Client: I have a nanobody design against the UPF0282 protein Pars_1056 from Pyrobaculum arsenaticum.

The target sequence is: MEILPVGEESLGVRSMCLYVETRDVRILFDAGVSLAPRRFGLPPHPRELERARSVRGEIVRLAQQADIITVSHYHRDHFTPWYPSVYMATDGETYKKVYGGKKVLMKSPADLNWSQRRRHYGLAKALQEAGAKAVYADGGEWRIGGTVIRASPPLWHGPAGSKTGRVIAFAVSDGEERLVFVPDVEGPVEPEPVAFLEEVKPTVVVVGGPPTYLGWELERALQRLTEIIDIGPHTLVLAHHLLRDLAWREKIEAVLQRAEKRGVRVATYAGLLGRKDELLEAMRRDLYAAEPAAAQPAEEGIDEGD

The starting binder is: QVQLVESGGALVQPGGSLRLSCAASGFTFSEYGMRWYRQAPGKEREWVAGVSRGGTYTFYARSVKGRFTISRDDARNTVYLQMNSLKPEDTAVYYCAALAWDELGKYYDYWGQGTQVTVSS

The two are predicted to dock like this:
Amino acid sequence: MEILPVGEESLGVRSMCLYVETRDVRILFDAGVSLAPRRFGLPPHPRELERARSVRGEIVRLAQQADIITVSHYHRDHFTPWYPSVYMATDGETYKKVYGGKKVLMKSPADLNWSQRRRHYGLAKALQEAGAKAVYADGGEWRIGGTVIRASPPLWHGPAGSKTGRVIAFAVSDGEERLVFVPDVEGPVEPEPVAFLEEVKPTVVVVGGPPTYLGWELERALQRLTEIIDIGPHTLVLAHHLLRDLAWREKIEAVLQRAEKRGVRVATYAGLLGRKDELLEAMRRDLYAAEPAAAQPAEEGIDEGD
Amino acid sequence: QVQLVESGGALVQPGGSLRLSCAASGFTFSEYGMRWYRQAPGKEREWVAGVSRGGTYTFYARSVKGRFTISRDDARNTVYLQMNSLKPEDTAVYYCAALAWDELGKYYDYWGQGTQVTVSS
Repeated sequence: MEILPVGEESLGVRSMCLYVETRDVRILFDAGVSLAPRRFGLPPHPRELERARSVRGEIVRLAQQADIITVSHYHRDHFTPWYPSVYMATDGETYKKVYGGKKVLMKSPADLNWSQRRRHYGLAKALQEAGAKAVYADGGEWRIGGTVIRASPPLWHGPAGSKTGRVIAFAVSDGEERLVFVPDVEGPVEPEPVAFLEEVKPTVVVVGGPPTYLGWELERALQRLTEIIDIGPHTLVLAHHLLRDLAWREKIEAVLQRAEKRGVRVATYAGLLGRKDELLEAMRRDLYAAEPAAAQPAEEGIDEGD
Repeated sequence: QVQLVESGGALVQPGGSLRLSCAASGFTFSEYGMRWYRQAPGKEREWVAGVSRGGTYTFYARSVKGRFTISRDDARNTVYLQMNSLKPEDTAVYYCAALAWDELGKYYDYWGQGTQVTVSS
């Protein structure tokens, strides 16, 4: 199993895009990238815009090699939109280059809030226009040669009942490695993501960590991360929300200590690539303090804040 | 009392080099981004170079990139501008500035009084 990090906050953008290749199949998880339209009262810095364009280029390149592309849920940083966007680094043709002719495993529209239903409807139309073969993946299983792909039932995006809604996780087994991609569970907070991981017995876990910069539900999230470590993967990738906080390591120190004691490698996407974390959103104030930025076009109808 | 004091401005021949310093006091220097600006007679003040908090990122205006280098020494509360391959067009009063935005997006800035750089044969 080959694992290639593509986009994440440690690489300077909002994303969890991950490329995984087995002997039998090439999978691009959540082909999305975005930038926070406002952080610290500031729009994206030109350095962040440059990084988003670079990551989008890699997403397009790898999507063309992929057999399967996933959509875990309907947030802007988890799919490629059908419209031009400065903050998602797309033109009106990008979605065809990403999804054209691909099998797409996507979360069903069940239990979506109003804005997510609208995004689902728009994306479903765009996938049809691109000639993609879209399948609602919730709880499903696919076998491709010696590789098994499994989707979880819907899991909470953070605490149960959160307005952020639900996501699906994906497990991939090639007979030697078992990788689970668990996006945007914010820790997790709820027990169901851990129950899914306990059922799979993963060797590699890629999980959307707690939003330490917001301070919500941190104690519960730390407990869940401890439970994940105790399952015994050789590698735990802590991704996404926690990497919007420069102080994330201090805030999860107990989890890092337990991982060390249990022989579990903890990494970011940048760490998997042997690179330093580049937390550009968390540094937005610092970027602006050093370099003035020209006025940038604001995107009309910001839909990341549901 | 906040102070930014520039020094090192001089008369220099074209192709020469000069190092400007800006000494800061009265605020927590390490928490601020530092910038250099310049203003030639009859022109608007223009940004020249900047360095982020902690020195992680440096930025340069196109007109000076490759010729000027910004650096900071937080132990001495000082920012520097090394200016090489100087041209008559670099003639200006050079100002340092310290800038920050807080978590709510509120803007803070401090400015020095400037130092004169003249590039002439």

How does it sit?

Consultant: It sits mainly on the target's helical stretch from Met283 to Ala290 and the loop residues Glu291 and Pro292 that follow. In the binder's CDR3, Leu99 and Trp101 meet target Ala289, while Arg35 of CDR1 hydrogen-bonds to the helix backbone. CDR2 supplies packing and a salt bridge from Arg53 to target Asp286, and framework Trp47 lies against the loop. Numbering is sequential along each chain, not an antibody scheme. All structures and binding effects here are computed, not measured in a laboratory.

Client: What does p.Leu99Val do? The binder's leucine rests against target Ala289.

Consultant: Predicted affinity increases greatly, making this the best design so far, and Val99 carries forward. Valine still touches Ala289. Binder Trp47 gains a hydrogen bond to the backbone of target Ala290, and binder Arg53 is no longer near the like charge of target Arg285. The shorter side chain may let the helix settle more comfortably against the binder.

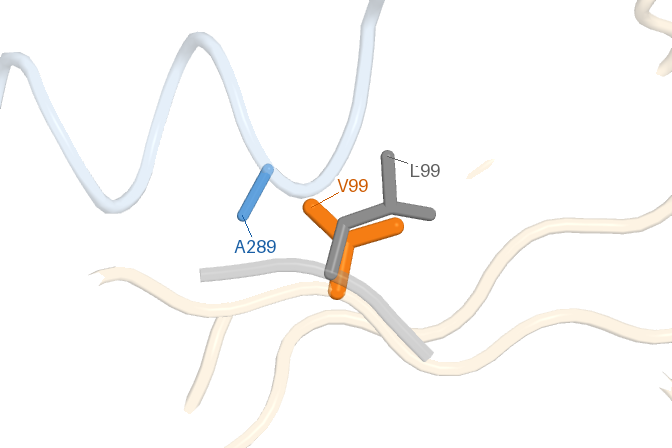
The p.Leu99Val substitution beside target Ala289, with the old side chain in gray, the new one in orange and the target in blue. The close-ups each come from a single predicted structure, whose polar contacts are dashed; the description keeps to bonds found in a majority of the models.

Client: And p.Gly50Thr, in CDR2? That glycine only grazes target Ala290.

Consultant: Predicted binding is far weaker, so Gly50 stays. The binder adopts a different pose, with Thr50 touching and hydrogen-bonding to target Glu192. The original arrangement probably lacks room for a branched side chain here.

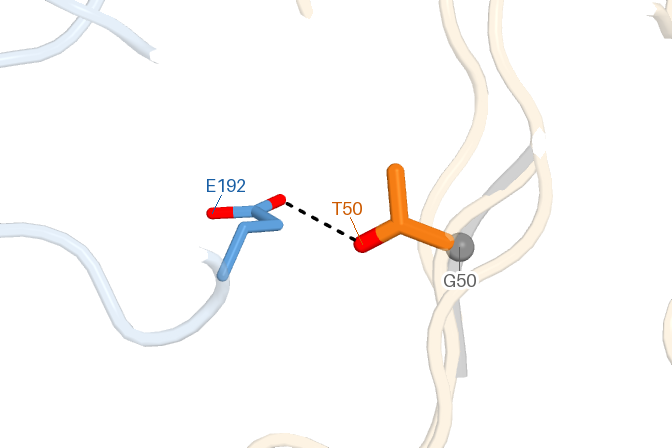
The p.Gly50Thr substitution with target Glu192, the old binder superimposed on the new pose.

Client: What about p.Gly50Tyr, at that same glancing contact with target Ala290?

Consultant: It is predicted to impair binding severely and is dropped. No reliable pose emerges, so I cannot assign contacts to the tyrosine. Both substitutions fit the idea that this spot needs glycine's small size.

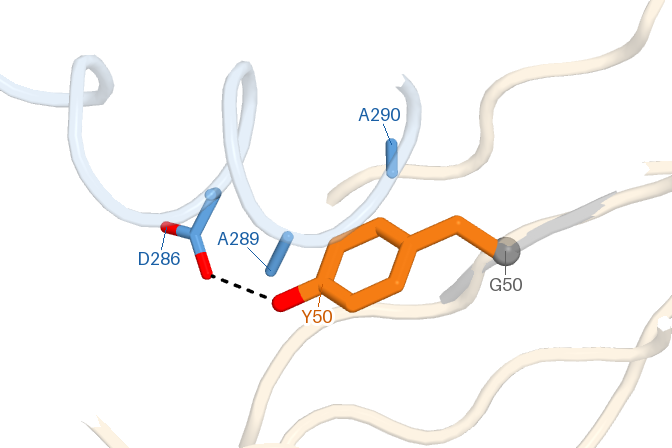
The p.Gly50Tyr substitution with target Asp286, Ala289 and Ala290, the old binder superimposed on the new pose.

Client: Binder Ala100, in CDR3, has no consistent target contact. How does p.Ala100Arg fare?

Consultant: Predicted affinity is essentially unchanged, and alanine stays. Arginine finds no steady partner either, so its length and charge seem to add nothing to the interface.

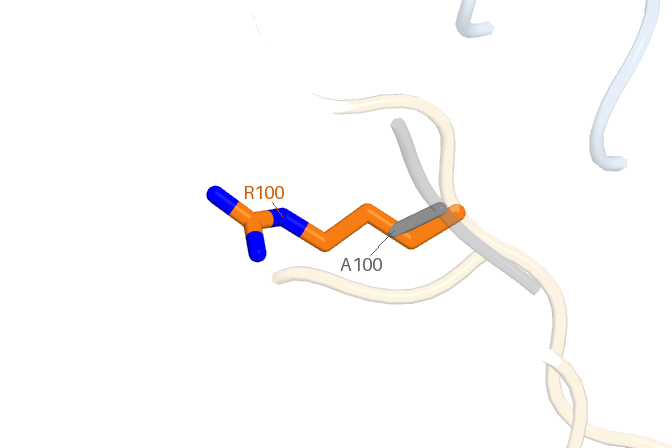
The p.Ala100Arg substitution, with no target residue near enough to draw.

Client: And p.Ala100His, replacing the same unengaged alanine?

Consultant: That design is expected to be a weaker binder and is set aside. Histidine makes no lasting target contact, although binder Trp101 shows a backbone hydrogen bond to target Arg285 that the best design so far lacks. The contacts do not explain the decline.

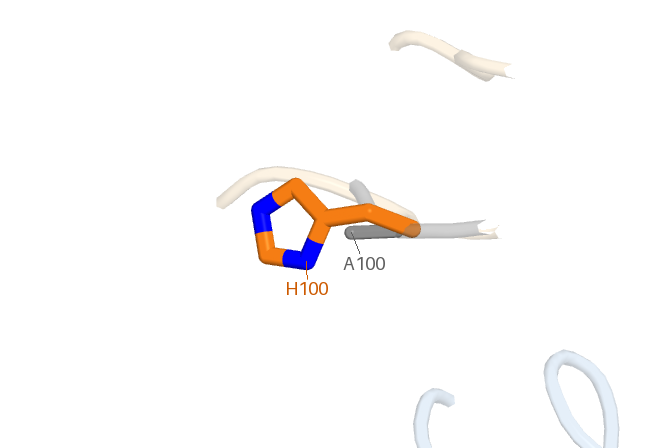
The p.Ala100His substitution, with no target residue within drawing range.

Client: Next door, binder Trp101 lies against target Leu42, Arg285, Tyr288 and Ala289. What happens with p.Trp101Phe?

Consultant: Predicted binding stays about level, so the substitution is not kept. Phenylalanine touches the same residues. Binder Phe59 gains contact with target Leu287, and binder Glu103 reaches target Phe40 and forms a salt bridge with target Arg285. A single aromatic ring appears sufficient for this patch.

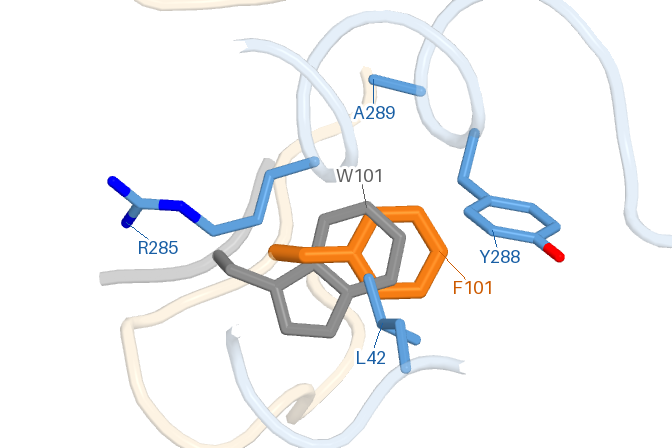
The p.Trp101Phe substitution among target Leu42, Arg285, Tyr288 and Ala289.

Client: How about p.Trp101Tyr, on that same patch?

Consultant: Predicted affinity increases slightly, and Tyr101 joins Val99 in the best design so far. The ring keeps tryptophan's packing partners. Binder Gly105 gains a backbone-to-backbone hydrogen bond with target Phe40, while binder Arg53 loses its packing against target Asp286. Since all three aromatics cover the patch, the small gain may come from how the rest of CDR3 settles.

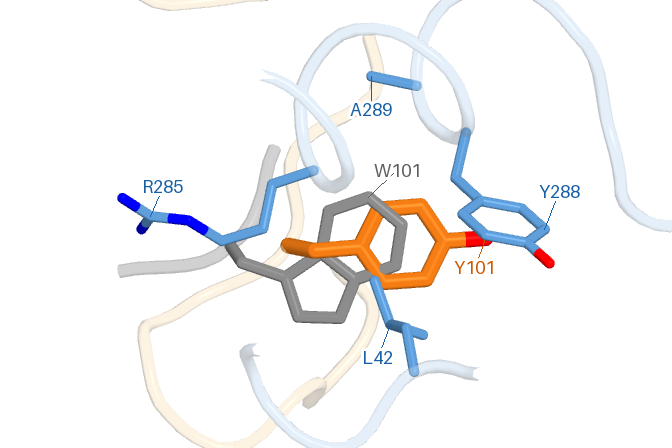
The p.Trp101Tyr substitution among target Leu42, Arg285, Tyr288 and Ala289.

Client: In CDR2, Phe59 now touches target His45, Arg47, Leu287, Ala290 and Glu291. What does p.Phe59Thr give?

Consultant: There is little change in predicted affinity, and it is not carried forward. Threonine hydrogen-bonds to target Arg47 and Glu291 and rests against Ala290 and Glu291. Binder Tyr57 leaves target Leu280 and Met283 to touch and hydrogen-bond to target Arg47, while binder Arg53 comes near target Arg285 again. The new polar contacts may roughly offset the lost packing and added repulsion.

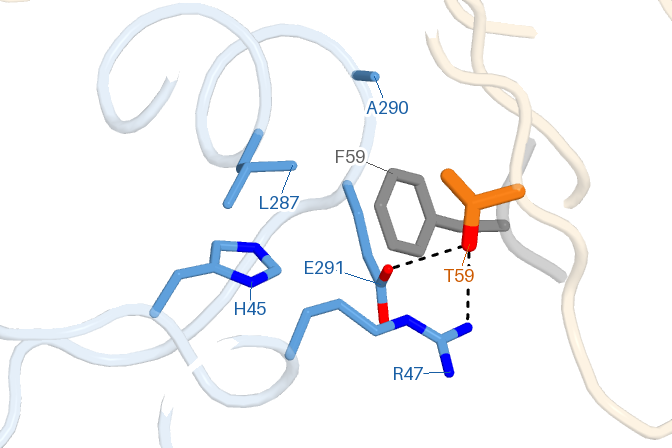
The p.Phe59Thr substitution with target His45, Arg47, Leu287, Ala290 and Glu291.

Client: In the best design so far, Ala100 just brushes target Ala289. What about p.Ala100Phe?

Consultant: Predicted binding is about the same, so alanine remains. The ring only skims target Arg285, and binder Arg53 regains its packing against target Asp286. This position seems poorly placed to engage the target, even with a large side chain.

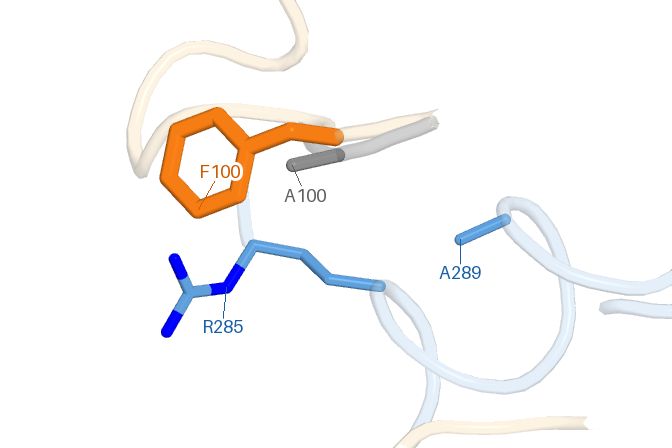
The p.Ala100Phe substitution near target Arg285 and Ala289.

Client: Back at binder Phe59, with its contacts on target His45, Arg47 and the helix end, how does p.Phe59Asn do?

Consultant: Predicted affinity holds steady, leaving the best design so far as it is. Asparagine touches only target Glu291, to which it hydrogen-bonds. Binder Tyr57 trades target Leu280 and Met283 for Arg47 and Ala290, and binder Arg53 approaches target Arg285. This looks like another even exchange of packing for polar contact.

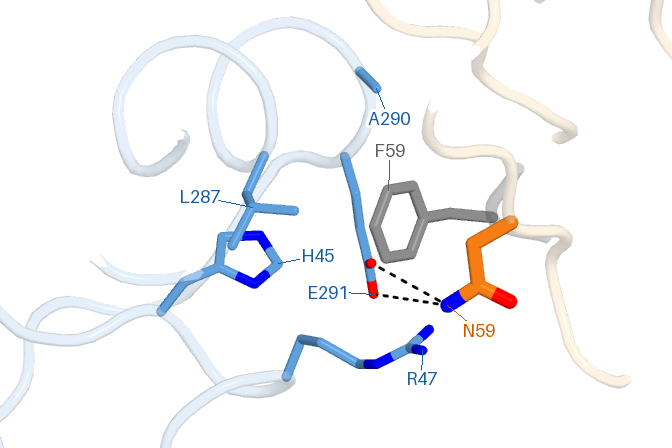
The p.Phe59Asn substitution with target His45, Arg47, Leu287, Ala290 and Glu291.

Client: And p.Phe59Ser, removing the same ring from those contacts?

Consultant: It is predicted to improve binding slightly, so Ser59 enters the best design so far. Serine touches and hydrogen-bonds to target Glu291. Binder Tyr57 again leaves target Leu280 and Met283, now meeting Ala290 and hydrogen-bonding to Glu291 too, while binder Arg53 nears target Arg285. Threonine and asparagine also bond to Glu291, so that bond alone cannot explain the gain. Perhaps the smaller serine lets Tyr57 reach the glutamate as well.

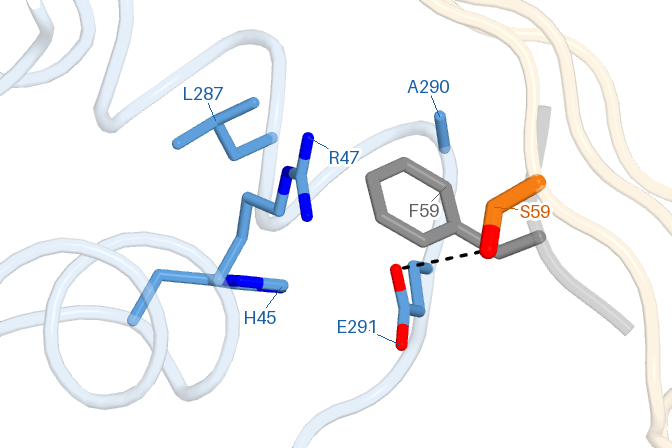
The p.Phe59Ser substitution with target His45, Arg47, Leu287, Ala290 and Glu291.

Client: Arg35 in CDR1 hydrogen-bonds to the backbone of target Tyr288 and Ala289 and touches Pro292. What follows from p.Arg35Ile?

Consultant: The design is expected to bind about equally well, and Arg35 stays. Isoleucine lies against target Ala289, Ala290 and Pro292. Binder Tyr37 also reaches Pro292, while binder Ser52 loses contact with target Asp286. Nonpolar packing on these small residues apparently makes up for the lost hydrogen bonds.

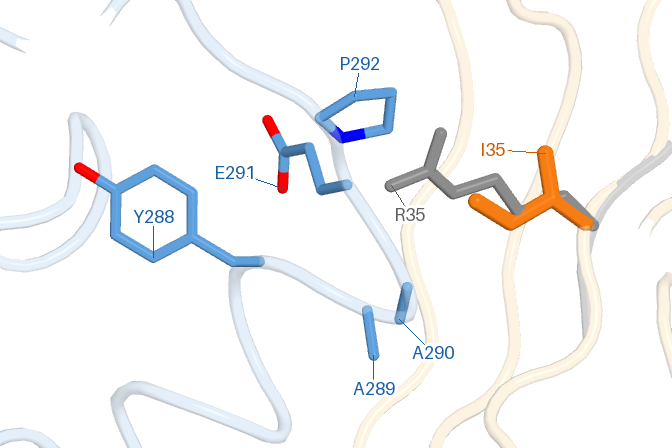
The p.Arg35Ile substitution with target Tyr288, Ala289, Ala290, Glu291 and Pro292.

Client: Also in CDR1, Gly33 has only faint contact with target Ala289. What about p.Gly33Val?

Consultant: Predicted affinity decreases sharply, so glycine is retained. Valine presses against target Ala289 and Ala290, but binder Ser52 loses target Asp286, and binder Arg53 is no longer close to target Arg285. The added bulk may keep the helix from seating properly, or valine may strain a backbone shape that suits glycine.

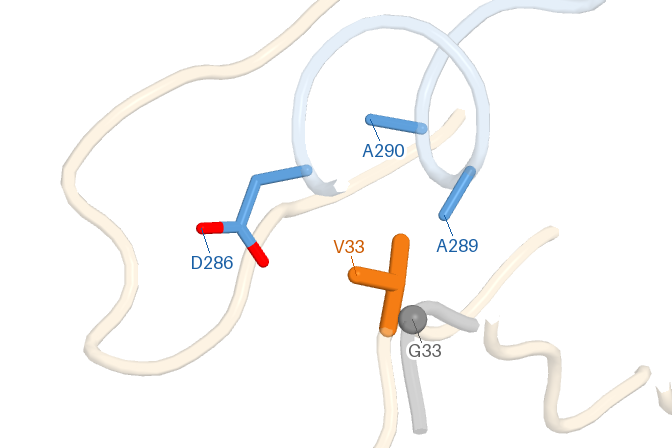
The p.Gly33Val substitution with target Asp286, Ala289 and Ala290.

Client: Gly105 in CDR3 shares a backbone hydrogen bond with target Phe40. How does p.Gly105Ala fare?

Consultant: It makes no appreciable difference to predicted binding and is not adopted. Alanine keeps that bond and adds contact with target Gly41 and Leu42. There seems to be room for a methyl group, but little benefit from it.

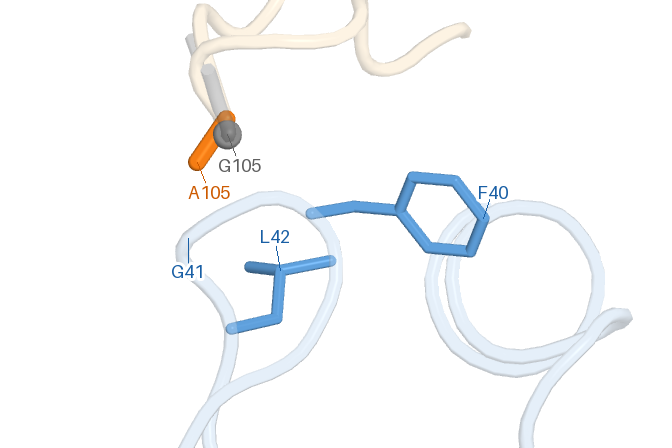
The p.Gly105Ala substitution beside target Phe40, Gly41 and Leu42.

Client: Which design is best overall?

Consultant: The one combining p.Leu99Val, p.Trp101Tyr and p.Phe59Ser. It is expected to be a far stronger binder than the start, with the largest step coming from Val99, and its interface is predicted with confidence.

Its sequence is: QVQLVESGGALVQPGGSLRLSCAASGFTFSEYGMRWYRQAPGKEREWVAGVSRGGTYTSYARSVKGRFTISRDDARNTVYLQMNSLKPEDTAVYYCAAVAYDELGKYYDYWGQGTQVTVSS

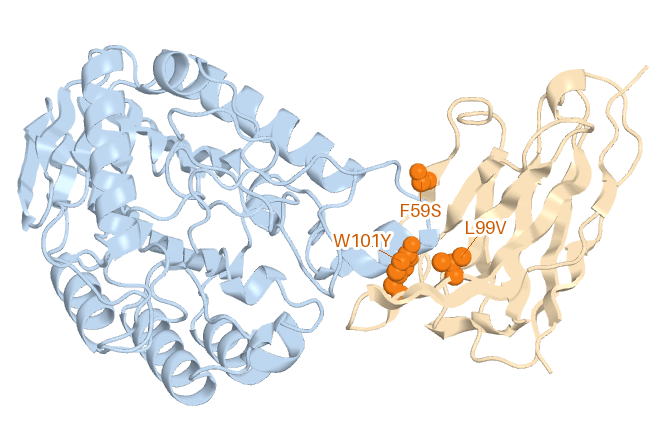
The whole final complex, with the target in pale blue, the binder in pale orange and side chains that differ from the start as orange spheres.

Client: So what does this target want from a binder?

Consultant: The predictions favor a close fit around target Ala289 and Ala290, with valine rather than leucine at binder position 99 and glycine at 33 and 50. They favor an aromatic ring at binder 101 against target Leu42, Arg285, Tyr288 and Ala289, with tyrosine slightly ahead. At binder 59, serine has a small edge, sharing target Glu291 with binder Tyr57.

Around that core, binder Arg35 and Trp47 hydrogen-bond to the backbone at the helix end, though nonpolar isoleucine does about as well at 35. Binder Arg53 and Glu103 form salt bridges with target Asp286 and Arg285 respectively, but no substitution tests their worth. Glycine or alanine at binder 105 keeps the backbone bond to target Phe40.

The predictions offer no reason to enlarge binder Ala100, and they disfavor histidine there. Above all, they argue against bulk at binder 33 and 50, where the target's helix appears to need the space.